Biochemist: The target is a restriction endonuclease from Flavobacteriales: MIQTIENPETVKELLESIVTHLENRGYENIKADHPDYETPTKFIQQNDESELIPDVTARRNGSKYYFEIAQKTDKKDELVSKWKLLATMAHIKNSQFKVFVPHGSMQFTRRILKQNNIDAGVVSI

The starting minibinder is: QKAFFASGEEDDEERWRRLRELKRYYRRYMKNPGSEKLKREFQKQLEEFLRYNGVDVIIAYFQ

Structure prediction before any mutation:
Amino acid sequence: MIQTIENPETVKELLESIVTHLENRGYENIKADHPDYETPTKFIQQNDESELIPDVTARRNGSKYYFEIAQKTDKKDELVSKWKLLATMAHIKNSQFKVFVPHGSMQFTRRILKQNNIDAGVVSI
Amino acid sequence: QKAFFASGEEDDEERWRRLRELKRYYRRYMKNPGSEKLKREFQKQLEEFLRYNGVDVIIAYFQ
Repeated sequence: MIQTIENPETVKELLESIVTHLENRGYENIKADHPDYETPTKFIQQNDESELIPDVTARRNGSKYYFEIAQKTDKKDELVSKWKLLATMAHIKNSQFKVFVPHGSMQFTRRILKQNNIDAGVVSI
Repeated sequence: QKAFFASGEEDDEERWRRLRELKRYYRRYMKNPGSEKLKREFQKQLEEFLRYNGVDVIIAYFQ
């Protein structure tokens, strides 16, 4: 989702806020799909070899957590597939998948999570 | 309890069964992370679980 944000300054400010939020909560080894950060581990889709890169990953108490920044999109199937993957990976690692929700995207986010049975924490930003 | 994929009762039971099996393969792989056999077995199980949930992904990642 980071890559769908058109304004680079908005992306950087939002990401800095998220990183501060995570550091304040004991997360370490924070990675993000942004040039100023180390790239999170990628996933490869079978059908077309496209890459799925988590927006943010971090570690806490030895567990790897996955985070996404919610943005409204018409490409809901791709979003749902990505979020189902991340929620599954978090669960098998005994951690959590969490979605950071900017102003104006909460209804969209909760609808996606509910309609697709995706287990995720939701954090307003 | 309806923790991870809350839906109908029968769907919950089958989904939880598949998730427990996936975690079993993950734990086996984590005990011997250098084993290519266990890695491939885990990846296959993960792909099958995701396909059950409508996601078709080949998993190539470095943890």

Structural biologist: Every structure and outcome here is a computed prediction, not a laboratory measurement.

Biochemist: What does A6L+L50F do? The binder's A6 makes a backbone hydrogen bond to target N117, and its L50, in helix 2, rests against target L85 and T88.

Structural biologist: It is expected to reduce affinity greatly. No reliable binding arrangement emerges. Phenylalanine may crowd the target helix, but either edit could be responsible.

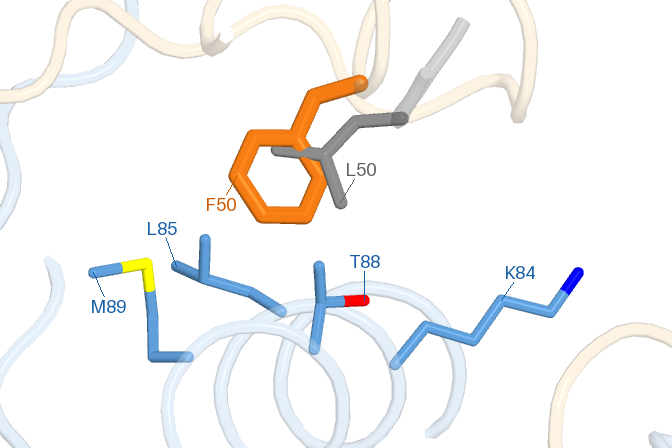
L50F near target K84, L85, T88 and M89, with the old side chain gray, the new one orange and target residues blue. Each close-up shows one of several predicted models, with close polar atoms joined by dashes; a bond that most other predictions lack is treated as absent in the text.

Biochemist: And F4Y+F62S, both in loops? F4 touches target T88 and H91, while F62's backbone hydrogen-bonds to target T41.

Structural biologist: Expect reduced affinity. Y4 keeps H91 but trades T88 for target D119, and S62 only grazes T41. Both side chains become more polar, and the lost contacts may explain the cost.

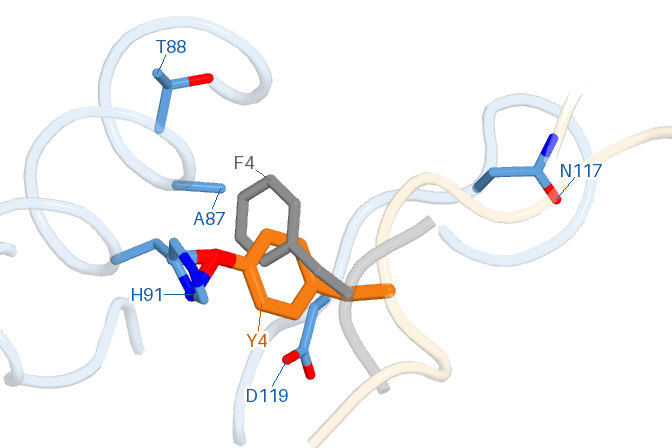
F4Y near target T88, H91 and D119.

Biochemist: What about F42V+V55Y? F42, in helix 2, meets target I92; V55, in the following loop, meets target S81 and K84.

Structural biologist: A large reduction in affinity is expected, and the binder's placement becomes uncertain. Valine may fall short of I92, or tyrosine may not fit.

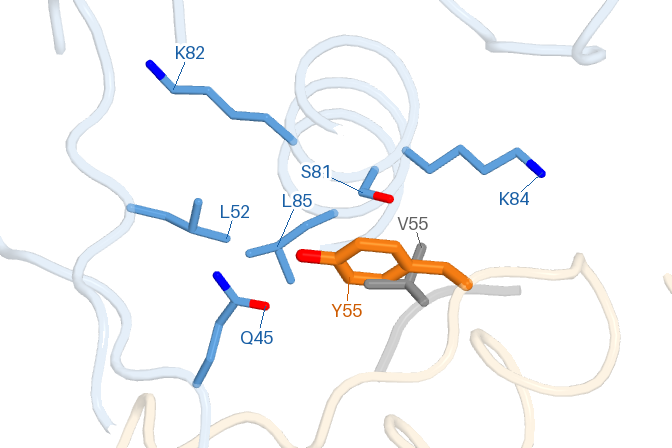
V55Y near target S81, K84 and L85.

Biochemist: K23G+V55D replaces that valine too, along with a helix 1 lysine that contacts target I92 and hydrogen-bonds to target N94.

Structural biologist: This is expected to reduce affinity sharply, with no dependable docking. Glycine removes the side chain and tends to loosen helices. Aspartate could in principle pair with target K84, but nothing suggests a benefit.

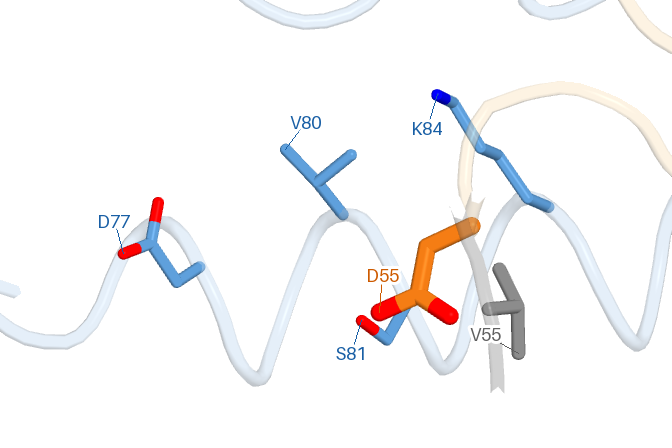
V55D overlaid on the earlier design's pose, near target D77, S81 and K84.

Biochemist: How does R51G+V57L fare? R51, in helix 2, brushes target Q46, and loop residue V57 leans on target Q45.

Structural biologist: The pair is expected to enhance affinity and becomes the running best. G51 makes no lasting contact, while L57 reaches target L85, plausibly covering more nonpolar surface. Binder Q43 gains a hydrogen bond to Q46, and binder Y61 and F62 settle against target I44 and F43, respectively.

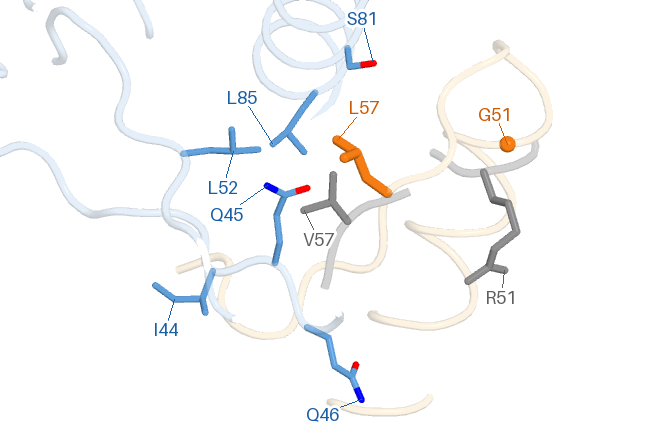
R51G+V57L near target Q45, Q46 and L85.

Biochemist: On that background, L19F+V55L? L19, in helix 1, touches target H91, and V55 sits by target S81 and K84.

Structural biologist: Affinity is expected to fall steeply, with no convincing complex. Both replacements stay hydrophobic but grow, so crowding is possible.

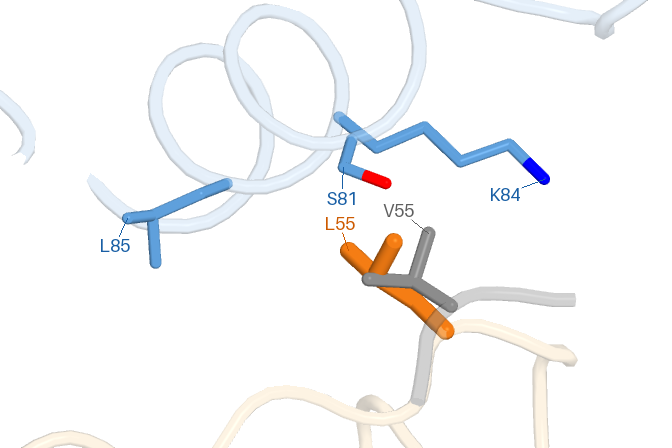
V55L near target S81, K84 and L85.

Biochemist: And K23R+V55I, at the lysine beside target I92 and N94 and the same valine?

Structural biologist: It is expected to reduce affinity greatly. R23 keeps I92 but hydrogen-bonds to target H91, including its backbone, instead of N94. I55 retains valine's partners. These contacts hardly explain so large a drop.

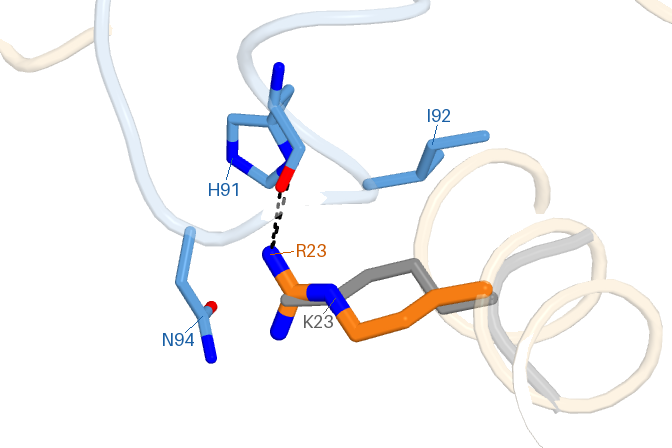
K23R near target H91, I92 and N94.

Biochemist: What of A3V+A6M, in the first loop? A3 has no stable contact, and A6 now only skims target N117.

Structural biologist: Expect much reduced affinity. Neither new residue holds the target, and binder Q43 loses its bond to target Q46. The extra bulk may shift the binder.

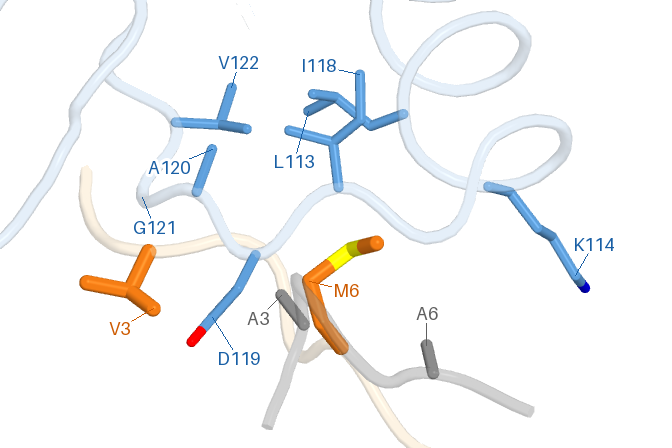
A3V+A6M near target K114, I118 and D119, with the old binder overlaid on the new pose.

Biochemist: Q43H+F49L alters helix 2, where Q43 bonds to target Q46 and F49 lies against target T88.

Structural biologist: That is expected to reduce affinity substantially, leaving the docking unresolved. Leucine may cover T88 less well than a ring, or histidine may miss the hydrogen bond.

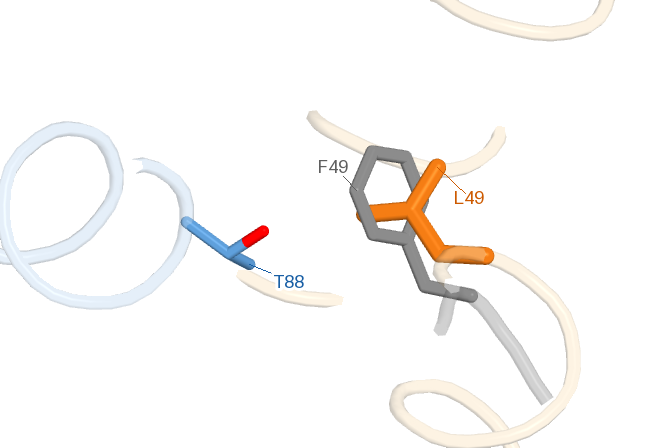
F49L near target T88.

Biochemist: And Q43R+L46M? Besides that glutamine, it replaces a helix 2 leucine touching target M89.

Structural biologist: The expected reduction in affinity is large, and no trustworthy pose appears. Flexible methionine might pack less firmly, although replacing Q43 is common to both variants.

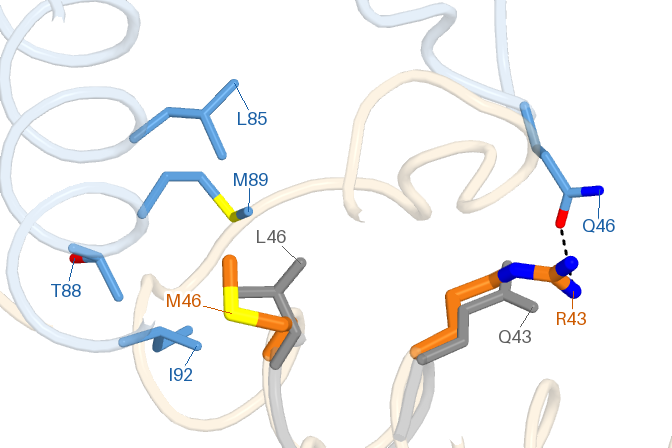
Q43R+L46M near target Q46, L85 and M89.

Biochemist: How about Y26F+N53L? Y26, in helix 1, contacts target I92 and K93; N53, in helix 2, makes a backbone hydrogen bond to target K84.

Structural biologist: Enhanced affinity is expected, so both edits join the running best. F26 keeps both partners without the hydroxyl. L53 preserves the backbone bond and adds packing against K84, probably along the lysine's nonpolar stem. Binder R15 also gains a bond to target N117's backbone, and binder L57 touches target Q45. Neither edit can be credited alone.

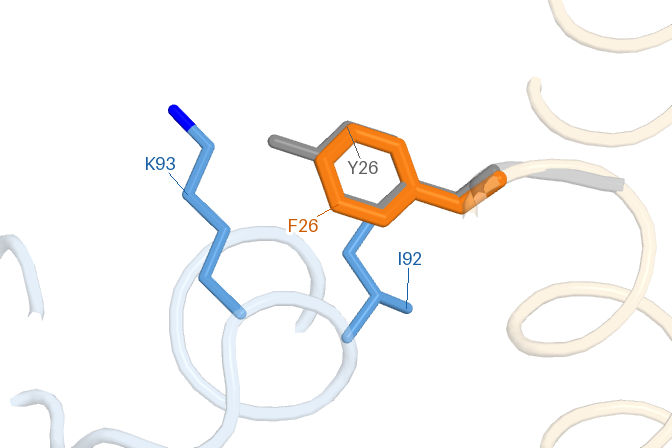
Y26F near target I92 and K93.

Biochemist: What does N32D+V55A do? Loop residue N32 has no regular partner, while V55 contacts target S81 and K84.

Structural biologist: It is expected to reduce affinity. D32 stays free, and A55 keeps both partners, presumably covering less of them. Binder L57 loses target Q45, binder F4 gains target H91, and binder Q63's backbone bond moves from target K93 to T41.

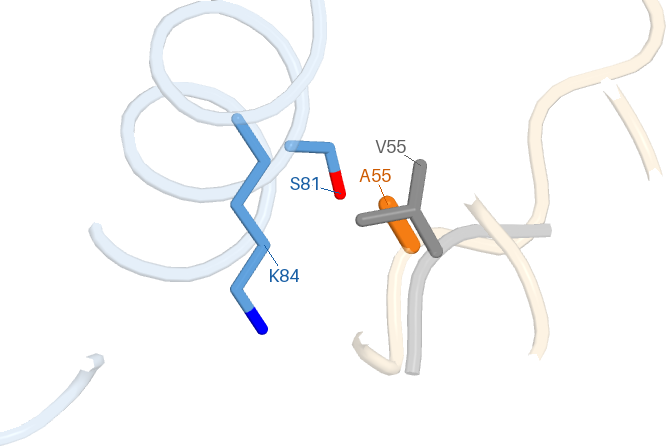
V55A near target S81 and K84.

Biochemist: And R15H+F26I, in helix 1? R15 bonds to target N117's backbone, and F26 rests on target I92 and K93.

Structural biologist: Here affinity is expected to drop greatly. I26 keeps its partners, but H15 loses its hold, probably being too short. Binder K23 gains target H91, while backbone bonds from binder Y61 to target I44 and binder Q63 to target K93 disappear.

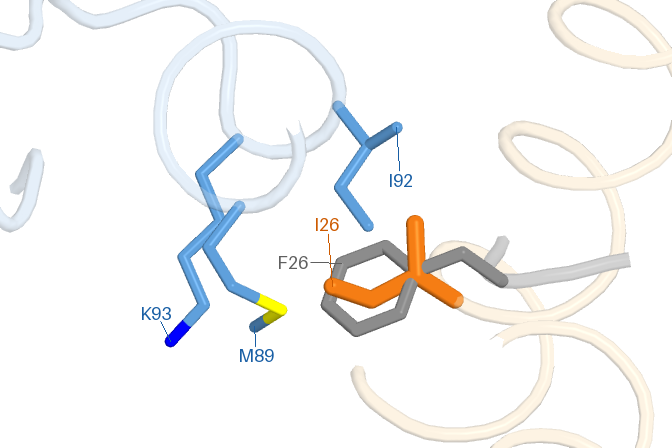
F26I near target M89, I92 and K93.

Biochemist: What about I59V+Y61F, in the tail? I59 touches target F43 and L85. Y61 touches target T41 and I44, pairing backbones with I44.

Structural biologist: Reduced affinity is expected. V59 retains both partners, whereas F61 keeps only the packing on I44. Trimming these side chains may loosen the tail along the target strand.

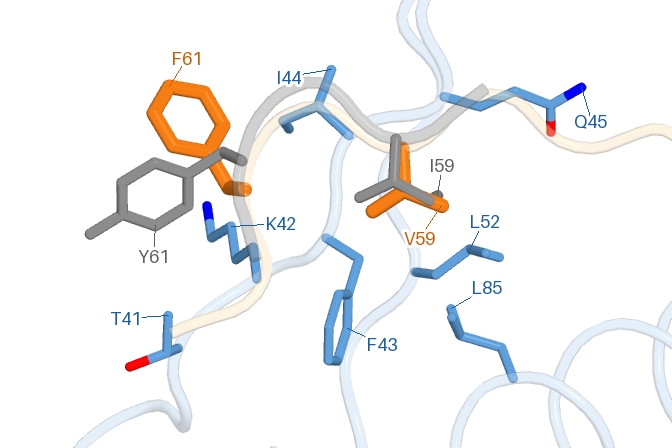
I59V+Y61F near target T41, F43, I44 and L85.

Biochemist: L19Q+F62Q puts glutamines where L19 meets target H91 and F62 meets target F43. What follows?

Structural biologist: It is expected to enhance affinity, giving a new running best. Q19 keeps the packing and adds a hydrogen bond to H91, suggesting that an amide suits this polar ring. Q62 only brushes target T41, K42 and I44, and the tail rearranges. Binder I59 gains a backbone bond to target Q46, and binder Y61 leaves I44 to touch target M89 and hydrogen-bond to target K93, which binder Q63 releases. Either edit could drive the gain.

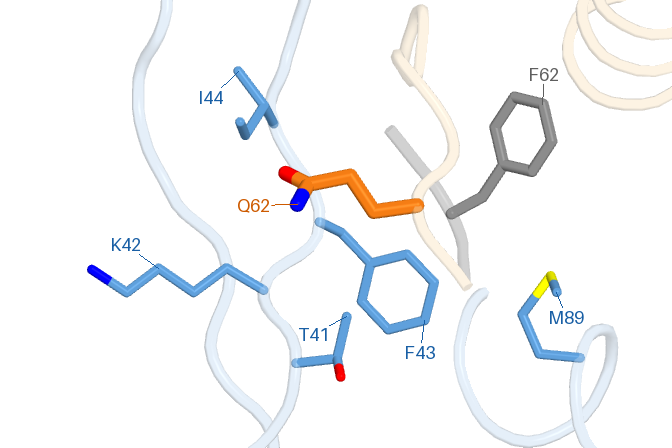
F62Q near target T41, K42, F43 and I44.

Biochemist: And the loop edits F5L+L57T? F5 has no persistent contact; L57 nestles among target Q45, L52 and L85.

Structural biologist: They are expected to reduce affinity severely. L5 remains unengaged, T57 keeps only Q45, and binder I59 loses its bond to target Q46. Small, polar threonine probably leaves the two leucines uncovered.

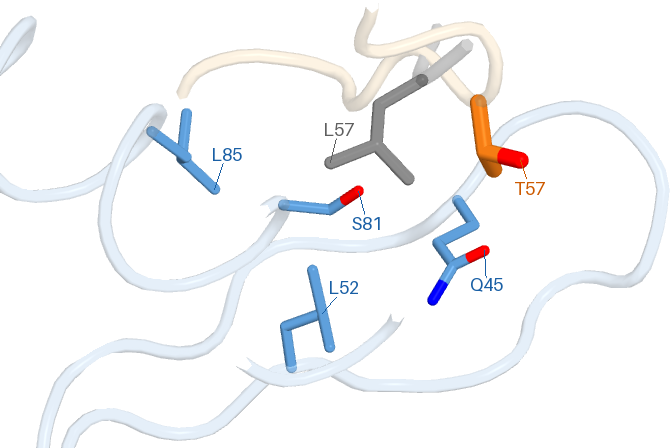
L57T near target Q45, L52 and L85.

Biochemist: What does S7G+R15K do? Loop residue S7 has no lasting partner, and R15 bonds to target N117's backbone.

Structural biologist: Affinity is expected to stay about the same, so the running best stands. G7 makes no stable contact, and K15 forms a salt bridge with target D119, perhaps offsetting the lost bond.

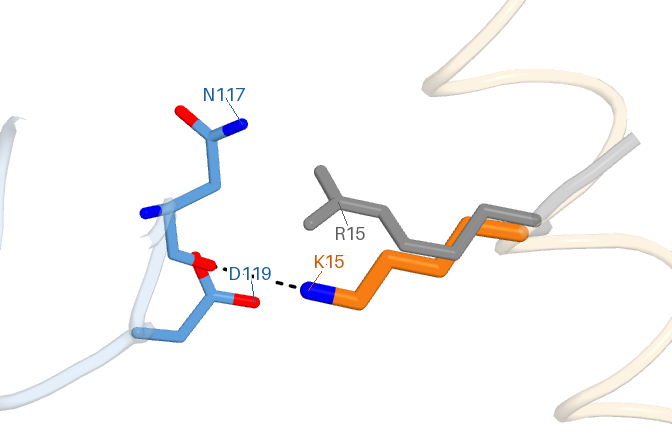
R15K near target N117 and D119.

Biochemist: Which design is best overall?

Structural biologist: The one carrying L19Q+Y26F+R51G+N53L+V57L+F62Q, expected to enhance affinity greatly over the start, with a confidently modelled interface: QKAFFASGEEDDEERWRRQRELKRYFRRYMKNPGSEKLKREFQKQLEEFLGYLGVDLIIAYQQ

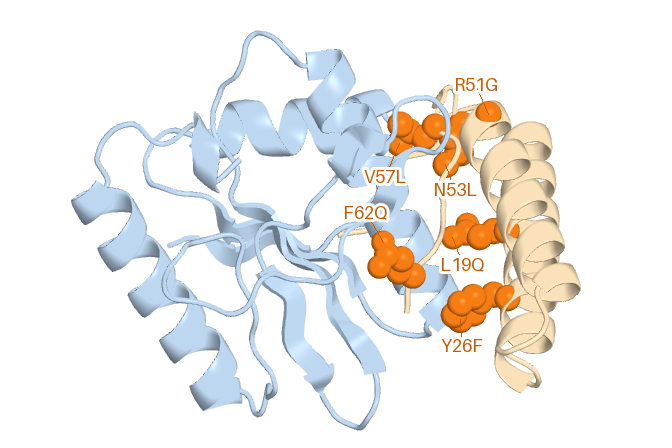
The final complex, with the target pale blue, the binder pale orange and side chains that differ from the start as orange spheres.

Biochemist: So what does this target want from a binder?

Structural biologist: The predictions favor hydrophobic coverage of the target helix spanning S81 to K93. Binder L22, F26 and F42 surround I92, while binder L46, F49, L50 and L53 cover M89, T88, L85 and K84, respectively. They favor valine at binder position 55 and leucine at 57, which reaches target L52 and L85.

At the edge, they favor polar partners: binder Q19 for target H91, K23 for target N94, and arginine or lysine at 15 for target N117 or D119. In the tail, binder I58, I59 and A60 make backbone bonds to target Q46 or I44, I59 covers target F43, and Y61 offers a ring to target M89 and a hydrogen bond to target K93.

The predictions disfavor replacing binder V55, K23 or Q43, enlarging A6, resizing helix 2's hydrophobic contacts, and shortening 15 or 57. Since all edits come in pairs, these preferences for individual positions remain inferences.